Nanobody design against a Hypericibacter MORN repeat variant

The target, a MORN repeat variant from Hypericibacter: MCQESKTEIRRRTDEAGGFVEETEMVDGQPHGTRRIWSKTGIQIGMAEFSRGKLHGRCLVWFDDGRLYIESSYFEGRLDGEYRSFWPNGKPREAGRYKDGARIGTYQWFDETGKLITEDSDGSPGSGPRVS

The starting nanobody: QVQLVESGGGLVQAGGSLRLSCAASGSSVGFHTAGWYRQAPGKERELVAAITLTGRIEYADSVKGRFTISRDNAKNTVYLQMNSLKPEDTAVYYCNFKGILKPSTIFTLTSYWGKGTPVTVSS

The predicted pose of the binder on its target:
């Protein structure tokens, strides 16, 4: 068949920690979803791939199932909204990317929810600034 | 690129205390698990203690009640307070950080290991 694709799930484990990574593969390349679980079975990572490149949503969770990082990629580059959260669930950073570069307003918050830095010219910050 | 800086090892008499520390620097990735492993001569590397980003902790049975692990998320640093040390605790202690690299185009589980810090407990 001219469109017979070899699809499989590639499974890898971290020998020291018991973490599990499973990736949907088409013709030997990541295509579809990669999921990563902790040793206790909590999903801690999900990423979408197209033809070997990050493409779509990329999510990272804490080991209690709460969201840690939410991001989007287009053909291997950050593209779309980017948000992260502190372990207490409060926002840590929020902004947007286009073609791998920050655009518009980019905000950083401390663990109490207070805005500590806001960049509005698309210049990359160095992460949270602790005053 | 992630760099690990270990400190705090050395020689101590039985019953004494040491505090190990290990800082991860370089990339801004979030590590899910940080901890300590040890390897005595002729033995396999074994878990000593591990701590997650949310503060969930695991200890080896042989160190419970004597060792305390803690973590400073702002500094990406993990600490091991070792009290009531015994000659059996003699080993090279390795810090370990596990996580998913944010800046990577790979999005995969990765472990980083320290070079090790020797701890010798004399009787």
């Amino acid at each position: 068949m001219c469109q017979e694709s070899k699809t499989e799930i590639r499974r890898r484990t971290d020998e020291a920690g018991g973490f599990v990574e499973e990736t949907e593969m088409v013709d030997g390349q990541p295509h579809g979803t990669r999921r990563i679980w902790s040793k206790t079975g909590i999903q801690i990572g999900m990423a979408e791939f197209s033809r070997g490149k990050l493409h779509g949503r990329c999510l990272v969770w804490f080991d209690d199932g709460r969201l840690y990082i939410e991001s989007s990629y287009f053909e291997g580059r950050l593209d779309g909204e980017y948000r992260s959260f502190w372990p207490n669930g409060k926002p840590r950073e929020a902004g947007r990317y286009k073609d791998g570069a920050r655009i518009g307003t980019y905000q950083w918050f401390d663990e109490t929810g207070k805005l500590i830095t806001e960049d509005s010219d698309g210049s990359p910050g160095s992460g949270p600034r602790v005053s | 690129q992630v760099q690990l800086v270990e400190s705090g090892g050395g020689l101590v008499q039985a019953g004494g205390s040491l505090r190990l520390s290990c800082a991860a620097s370089g990339s801004s990735v979030g590590f899910h698990t940080a901890g300590w492993y040890r390897q005595a001569p002729g033995k396999e590397r074994e878990l000593v203690a591990a701590i997650t980003l949310t503060g969930r902790i695991e200890y080896a049975d042989s160190v419970k009640g004597r060792f305390t692990i803690s973590r400073d998320n702002a500094k990406n640093t993990v600490y091991l307070q070792m009290n009531s040390l015994k000659p059996e605790d003699t080993a090279v202690y390795y810090c370990n950080f596990k996580g998913i690299l944010k800046p990577s185009t790979i999005f995969t589980l990765t472990s980083y290991w320290g070079k090790g810090t020797p701890v010798t407990v004399s009787s």

The site lies mostly on target strands, where hydrophobic residues such as Ile36, Ile44, Val60 and Phe62 are accompanied by charged ones, including Glu21, Arg34 and, in a loop, Asp63. All three binding loops of the nanobody, CDR1, CDR2 and CDR3, reach it. Numbering is sequential along each chain. All structures and binding effects here are computer predictions, not measurements. Each trial mutates the reference, meaning the best nanobody so far.

What does Arg56Ser do in CDR2? The design ranks higher and becomes the reference. Arginine's salt bridge with target Asp63 gives way to a glancing contact. Meanwhile, binder Lys102 meets target Ile69 and nears the like-charged Arg92, and binder Ser104 gains a backbone hydrogen bond to target Tyr73. The benefit may come from how CDR3 settles.

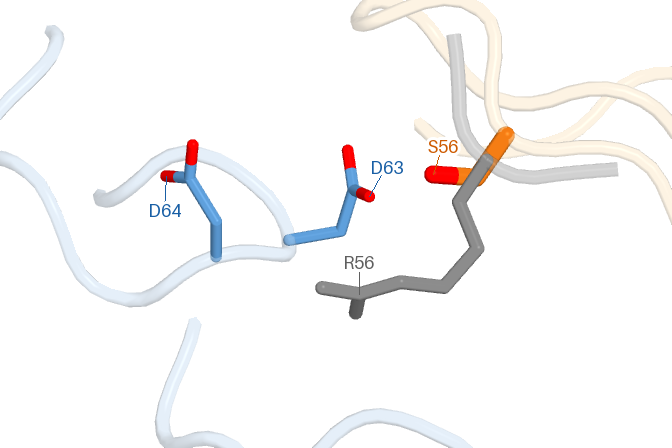
Arg56Ser beside target Asp63 and Asp64, with the old side chain gray, the new one orange and target residues blue. Only one of the repeated predictions is pictured each time, with dashes for its possible hydrogen bonds; only those that persist from model to model count as bonds in the text.

How does His32Tyr fare in CDR1? The modelled interaction gets much weaker. Tyrosine keeps histidine's contacts with target Ile44 and the Trp61 backbone and adds Phe19 and Asp63, but the newly gained CDR3 contacts disappear. The larger ring may fit locally at that loop's expense.

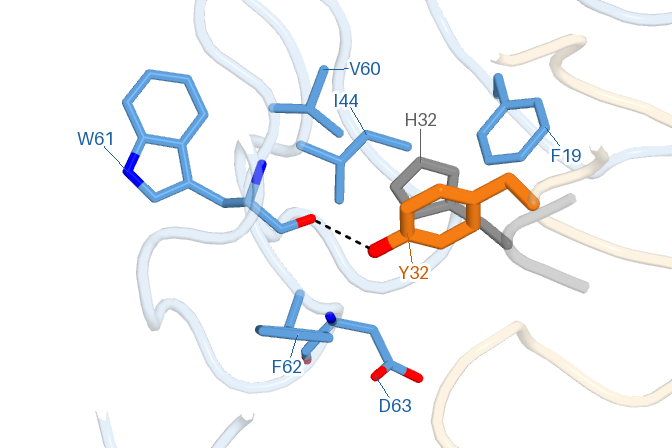
His32Tyr with target Phe19, Ile44, Trp61 and Asp63.

What follows from Leu53Val in CDR2? The predicted effect is strongly negative. Leucine rests against target Tyr68, whereas the valine design cannot be placed reliably. Valine may be too short to reach this aromatic surface.

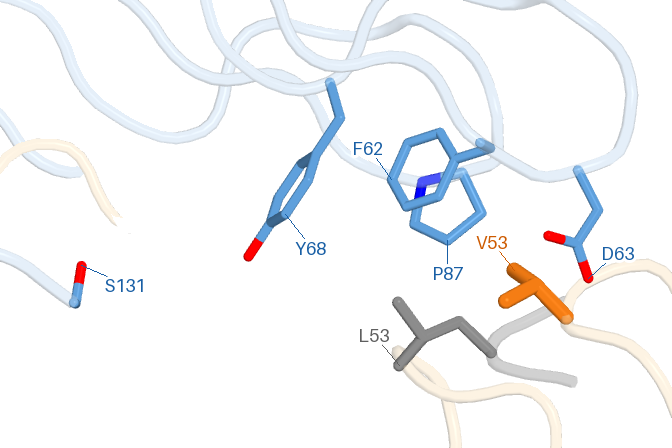
Leu53Val near target Phe62, Tyr68 and Pro87.

Where does Thr108Arg, in CDR3, leave the design? It ranks about the same, so threonine stays. Hydrogen bonds to target Arg12 and Glu21 are exchanged for a salt bridge with Glu21 and packing against Arg12. The new positive charge also lies near target Arg12 and Arg34, so attraction and repulsion may cancel.

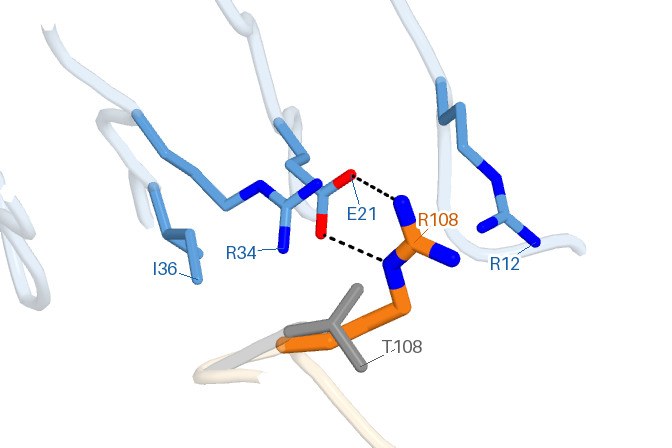
Thr108Arg among target Arg12, Glu21 and Arg34.

What happens when Gly30Ser in CDR1 accompanies Lys102Ile in CDR3? The predicted effect is roughly neutral, and neither is kept. Binder position 30 only grazes the target either way. Isoleucine preserves packing against target Ile69 and removes the charge near Arg92, but loses a hydrogen bond to Tyr68, possibly an even trade.

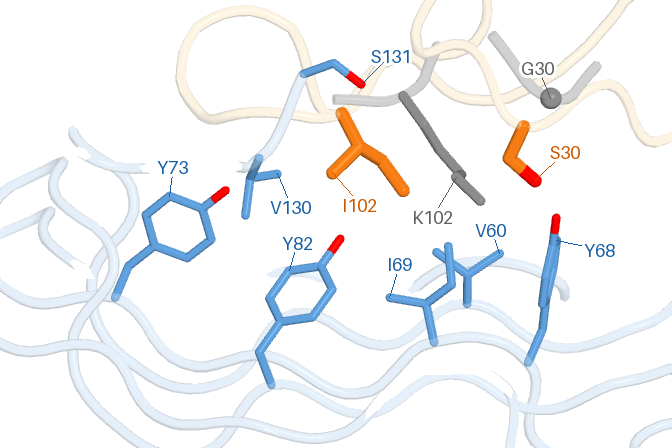
Gly30Ser and Lys102Ile with target Val60, Tyr68 and Ile69.

How do Leu101Phe and Leu109Arg act together in CDR3? The design ranks far lower, and its placement is uncertain. Binder Leu101 has no consistent partner, while Leu109 lies against target Asp14, Phe19 and Glu21. Losing that packing is a plausible cause, though the trial cannot separate the mutations.

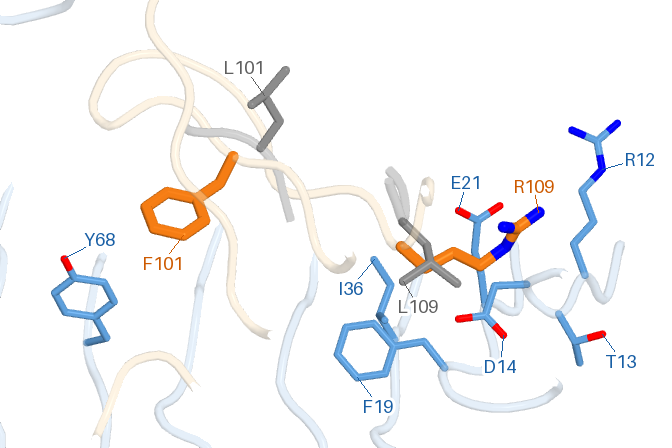
Leu101Phe and Leu109Arg with target Asp14, Phe19, Glu21 and Tyr68.

What comes of Ser28Asn in CDR1 with Ile106Thr in CDR3? The modelled interaction is essentially unchanged, and the reference stands. Neither residue at binder position 28 steadily engages the target. Position 106 keeps its hydrogen bond to target Arg34 through the backbone, which probably makes its side chain less important.

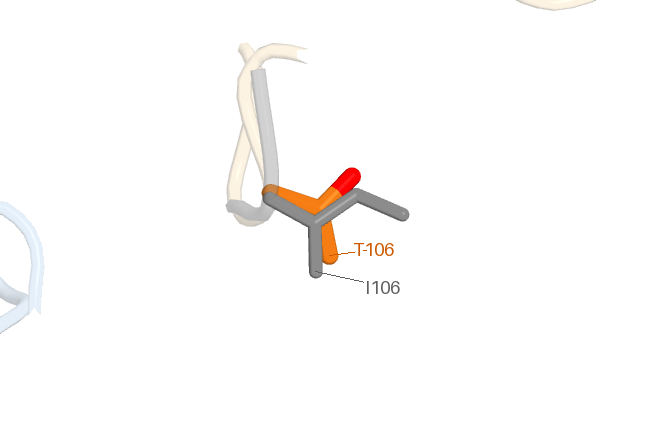
Ile106Thr, with no target residue near enough to draw.

What is the effect of Phe107Lys in CDR3? The modelled interaction becomes far weaker. Phenylalanine nestles among target Ile36, Gly45, Met46, Ala47, Leu54, Cys58 and Val60, while lysine yields no dependable binding geometry. This largely nonpolar pocket probably cannot compensate for burying a charge.

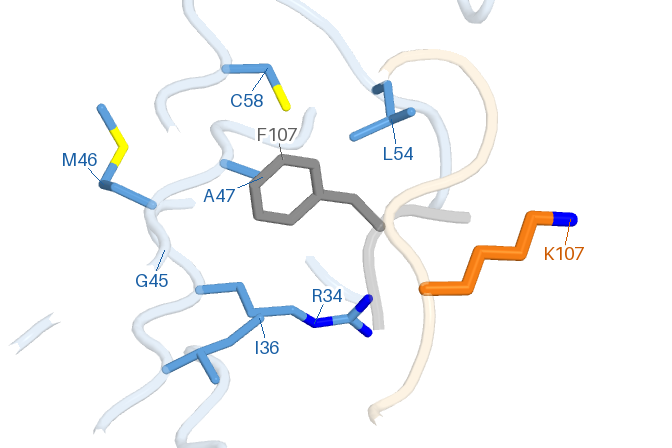
Phe107Lys amid target Ile36, Met46, Ala47, Leu54 and Cys58.

How does the design respond to Lys102Ser with Pro103Ser in CDR3? The predicted effect is positive, and both enter the reference. Ser102 hydrogen bonds to target Tyr73 through backbone and side chain, replacing lysine's contacts, while Ser103 only brushes the target. The nanobody shifts: its Ser104 trades target Tyr73 for a backbone-to-backbone bond with Leu54, its Thr105 meets target Lys53, and its Phe107 reaches target Phe49. Some packing on target Ala16 and Phe19 is lost. Removing the rigid proline may let the loop reseat.

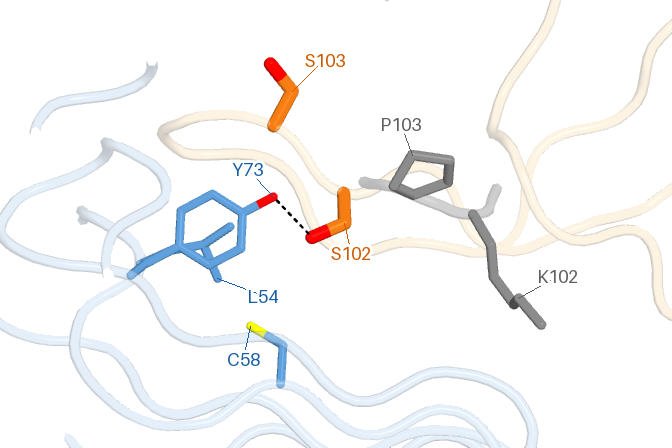
Lys102Ser and Pro103Ser near target Leu54, Cys58 and Tyr73, with the old binder overlaid on the new pose.

What does Ile100Lys do in CDR3? The design ranks much lower. Isoleucine lies against target Ile36, Ile44 and Val60, but lysine finds no stable partner, and the loop's contacts with target Tyr73 and Lys53 vanish too. A hydrophobic residue here seems to anchor the loop.

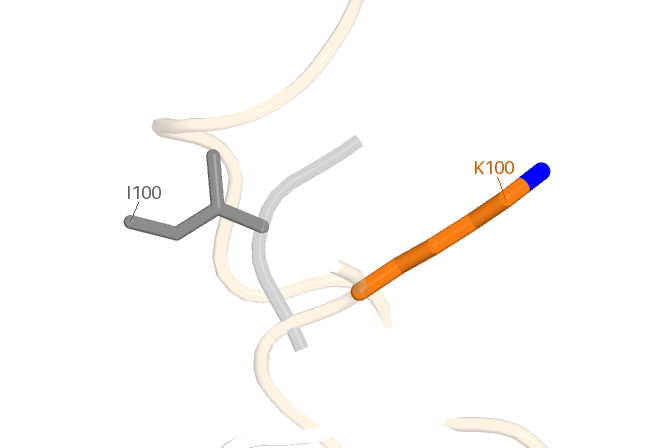
Ile100Lys, with the old binder overlaid on the new pose and no target residue near enough to draw.

How do His32Asn in CDR1 and Leu53Phe in CDR2 fare together? The ranking hardly moves, and neither is adopted. Asparagine retains the hydrogen bond to the target's Trp61 backbone but loses Ile44. Phenylalanine keeps target Phe62 and Tyr68 and adds Trp86 and Pro87. A gain may be offsetting a loss.

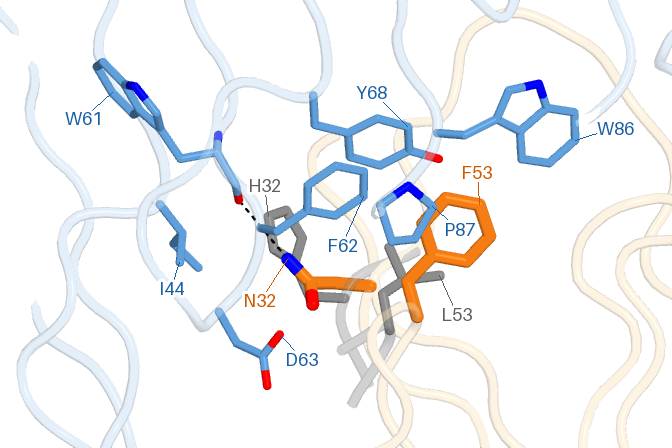
His32Asn and Leu53Phe with target Ile44, Trp61, Phe62, Tyr68, Trp86 and Pro87.

What if Ser103Pro returns proline to CDR3? The predicted effect is large and negative. Either residue merely skims target Leu54 and Tyr73, yet the nanobody shifts. Despite gains elsewhere, it loses its Ser102 side-chain bond to target Tyr73, the backbone pairing with target Leu54 and the packing on target Lys53. This isolates binder Ser103 as important, probably for the loop shape it permits.

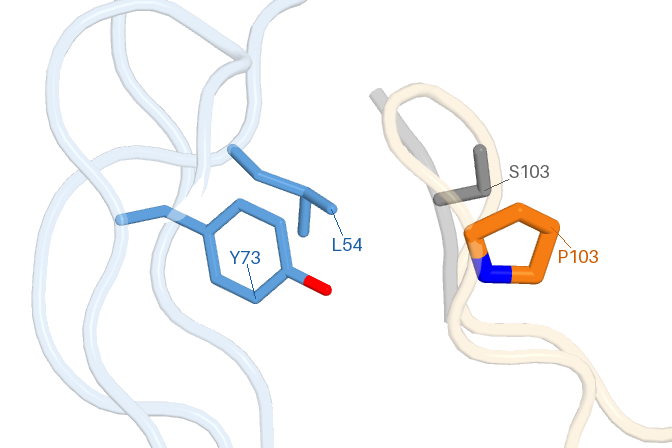
Ser103Pro beside target Leu54 and Tyr73.

How does Phe107Tyr, which adds a hydroxyl in CDR3, turn out? The modelled interaction gets much weaker. The backbone bond to target Arg34 survives, but the ring, while gaining Leu54, loses packing against target Arg34, Ile36, Gly45, Met46 and Phe49. The pocket appears to resist the added polarity or bulk.

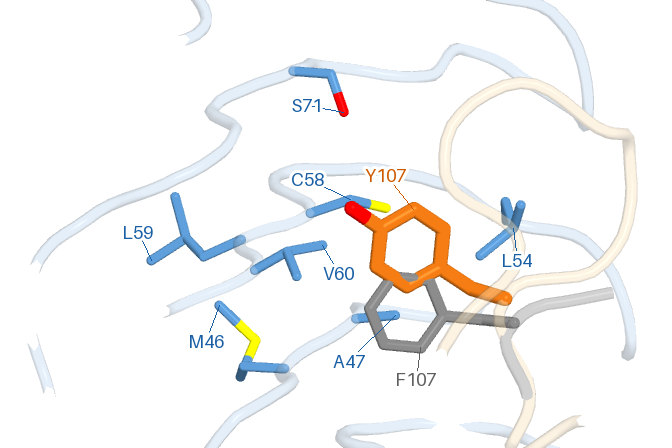
Phe107Tyr among target Met46, Ala47, Leu54, Cys58 and Val60.

What results from Phe31Ser in CDR1 plus Ser102Gly in CDR3? The design ranks far lower and has no trustworthy placement. Binder Phe31 makes only slight contact with target Tyr68, whereas Ser102 hydrogen bonds to target Tyr73. Glycine removes the hydroxyl and may loosen the loop, but either mutation could be responsible.

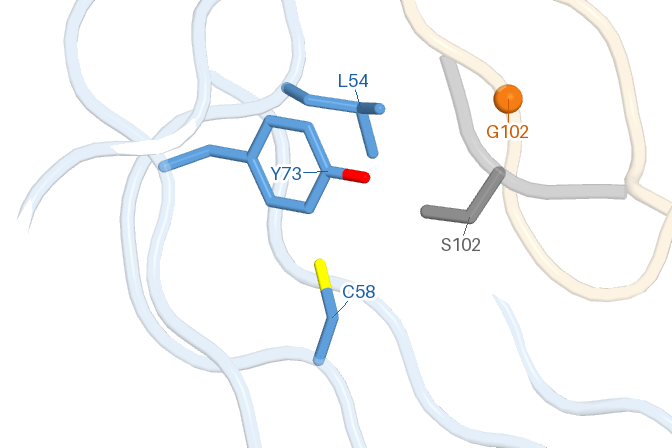
Ser102Gly near target Leu54, Cys58 and Tyr73.

Where does Leu53Ile, in CDR2, place the design? It ranks higher and becomes the reference. Isoleucine maintains contact with target Phe62 and Tyr68 and also reaches Pro87. Phenylalanine reaches Pro87 too, without a net gain in its paired trial, so shape may matter more than added contact alone.

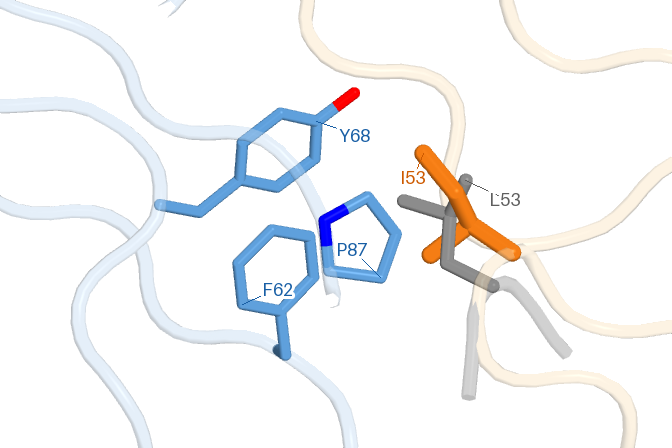
Leu53Ile with target Phe62, Tyr68 and Pro87.

What happens with Thr54Tyr in CDR2 and Ile100Val in CDR3? The predicted effect is strongly negative. Tyrosine gives up threonine's packing on target Phe62 and hydrogen bond to Asp63, and binder Thr52 loses its own bond to that aspartate. The shorter valine keeps target Val60 but loses Ile36 and Ile44. Either set of losses could explain the drop.

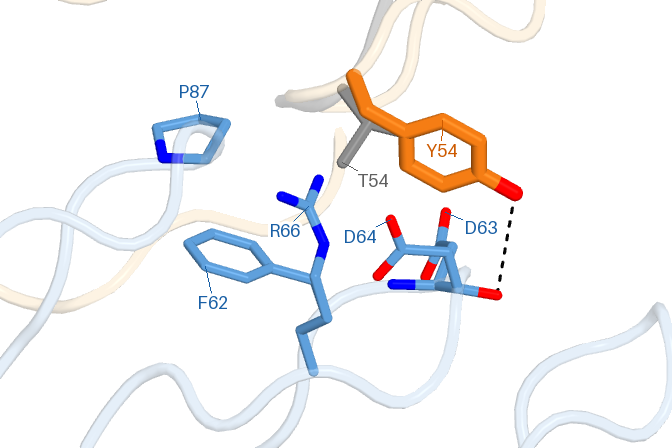
Thr54Tyr near target Phe62, Asp63 and Asp64.

How do Thr33Leu in CDR1 and Leu109Phe in CDR3 perform? The design ranks much lower. Binder position 33 has no lasting contact either way, Phe109 keeps target Phe19 and adds Asp14, and binder Ala74 meets target Trp86. These contacts do not explain the result.

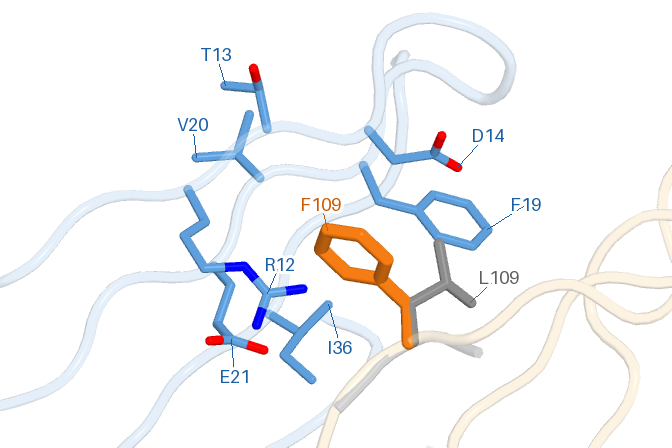
Leu109Phe near target Asp14, Phe19 and Glu21.

The best design overall carries Leu53Ile, Arg56Ser, Lys102Ser and Pro103Ser. It ranks far higher than the starting nanobody, and its interface is predicted with confidence.

Its sequence: QVQLVESGGGLVQAGGSLRLSCAASGSSVGFHTAGWYRQAPGKERELVAAITITGSIEYADSVKGRFTISRDNAKNTVYLQMNSLKPEDTAVYYCNFKGILSSSTIFTLTSYWGKGTPVTVSS

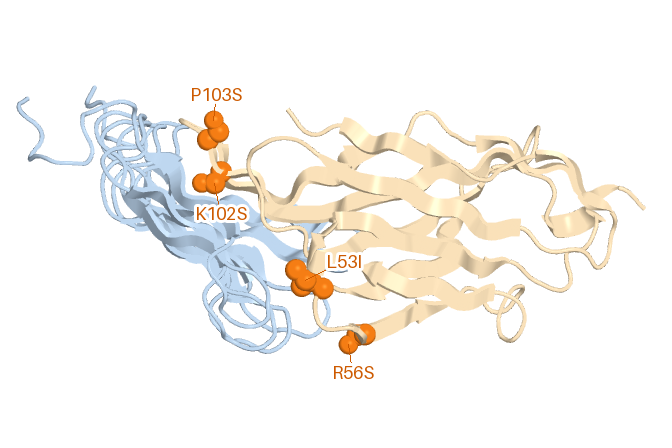
The whole final complex, with the target pale blue, the binder pale orange and side chains that differ from the start as orange spheres.

Against this target, the predictions favor hydrophobic anchors in CDR3: Phe107 in the pocket around target Met46 and Ala47, and Ile100 against target Ile36, Ile44 and Val60, with binder Leu109 covering target Phe19. They favor serines at binder positions 102 and 103, in a loop that hydrogen bonds to target Tyr73 and the Leu54 backbone. In CDR2, they favor Ile53 against the target's aromatic surface, small hydrogen-bonding threonines at 52 and 54 facing target Asp63, and serine over arginine at 56. Binder His32 and Thr108 supply polar links to the target's Trp61 backbone and Glu21, respectively.

The predictions disfavor lysine at binder positions 100 and 107, tyrosine at 32 and 107, valine at 53 and proline at 103 beside Ser102. Well-fitted nonpolar packing and a well-seated CDR3 appear to count for more than an extra salt bridge or a larger ring.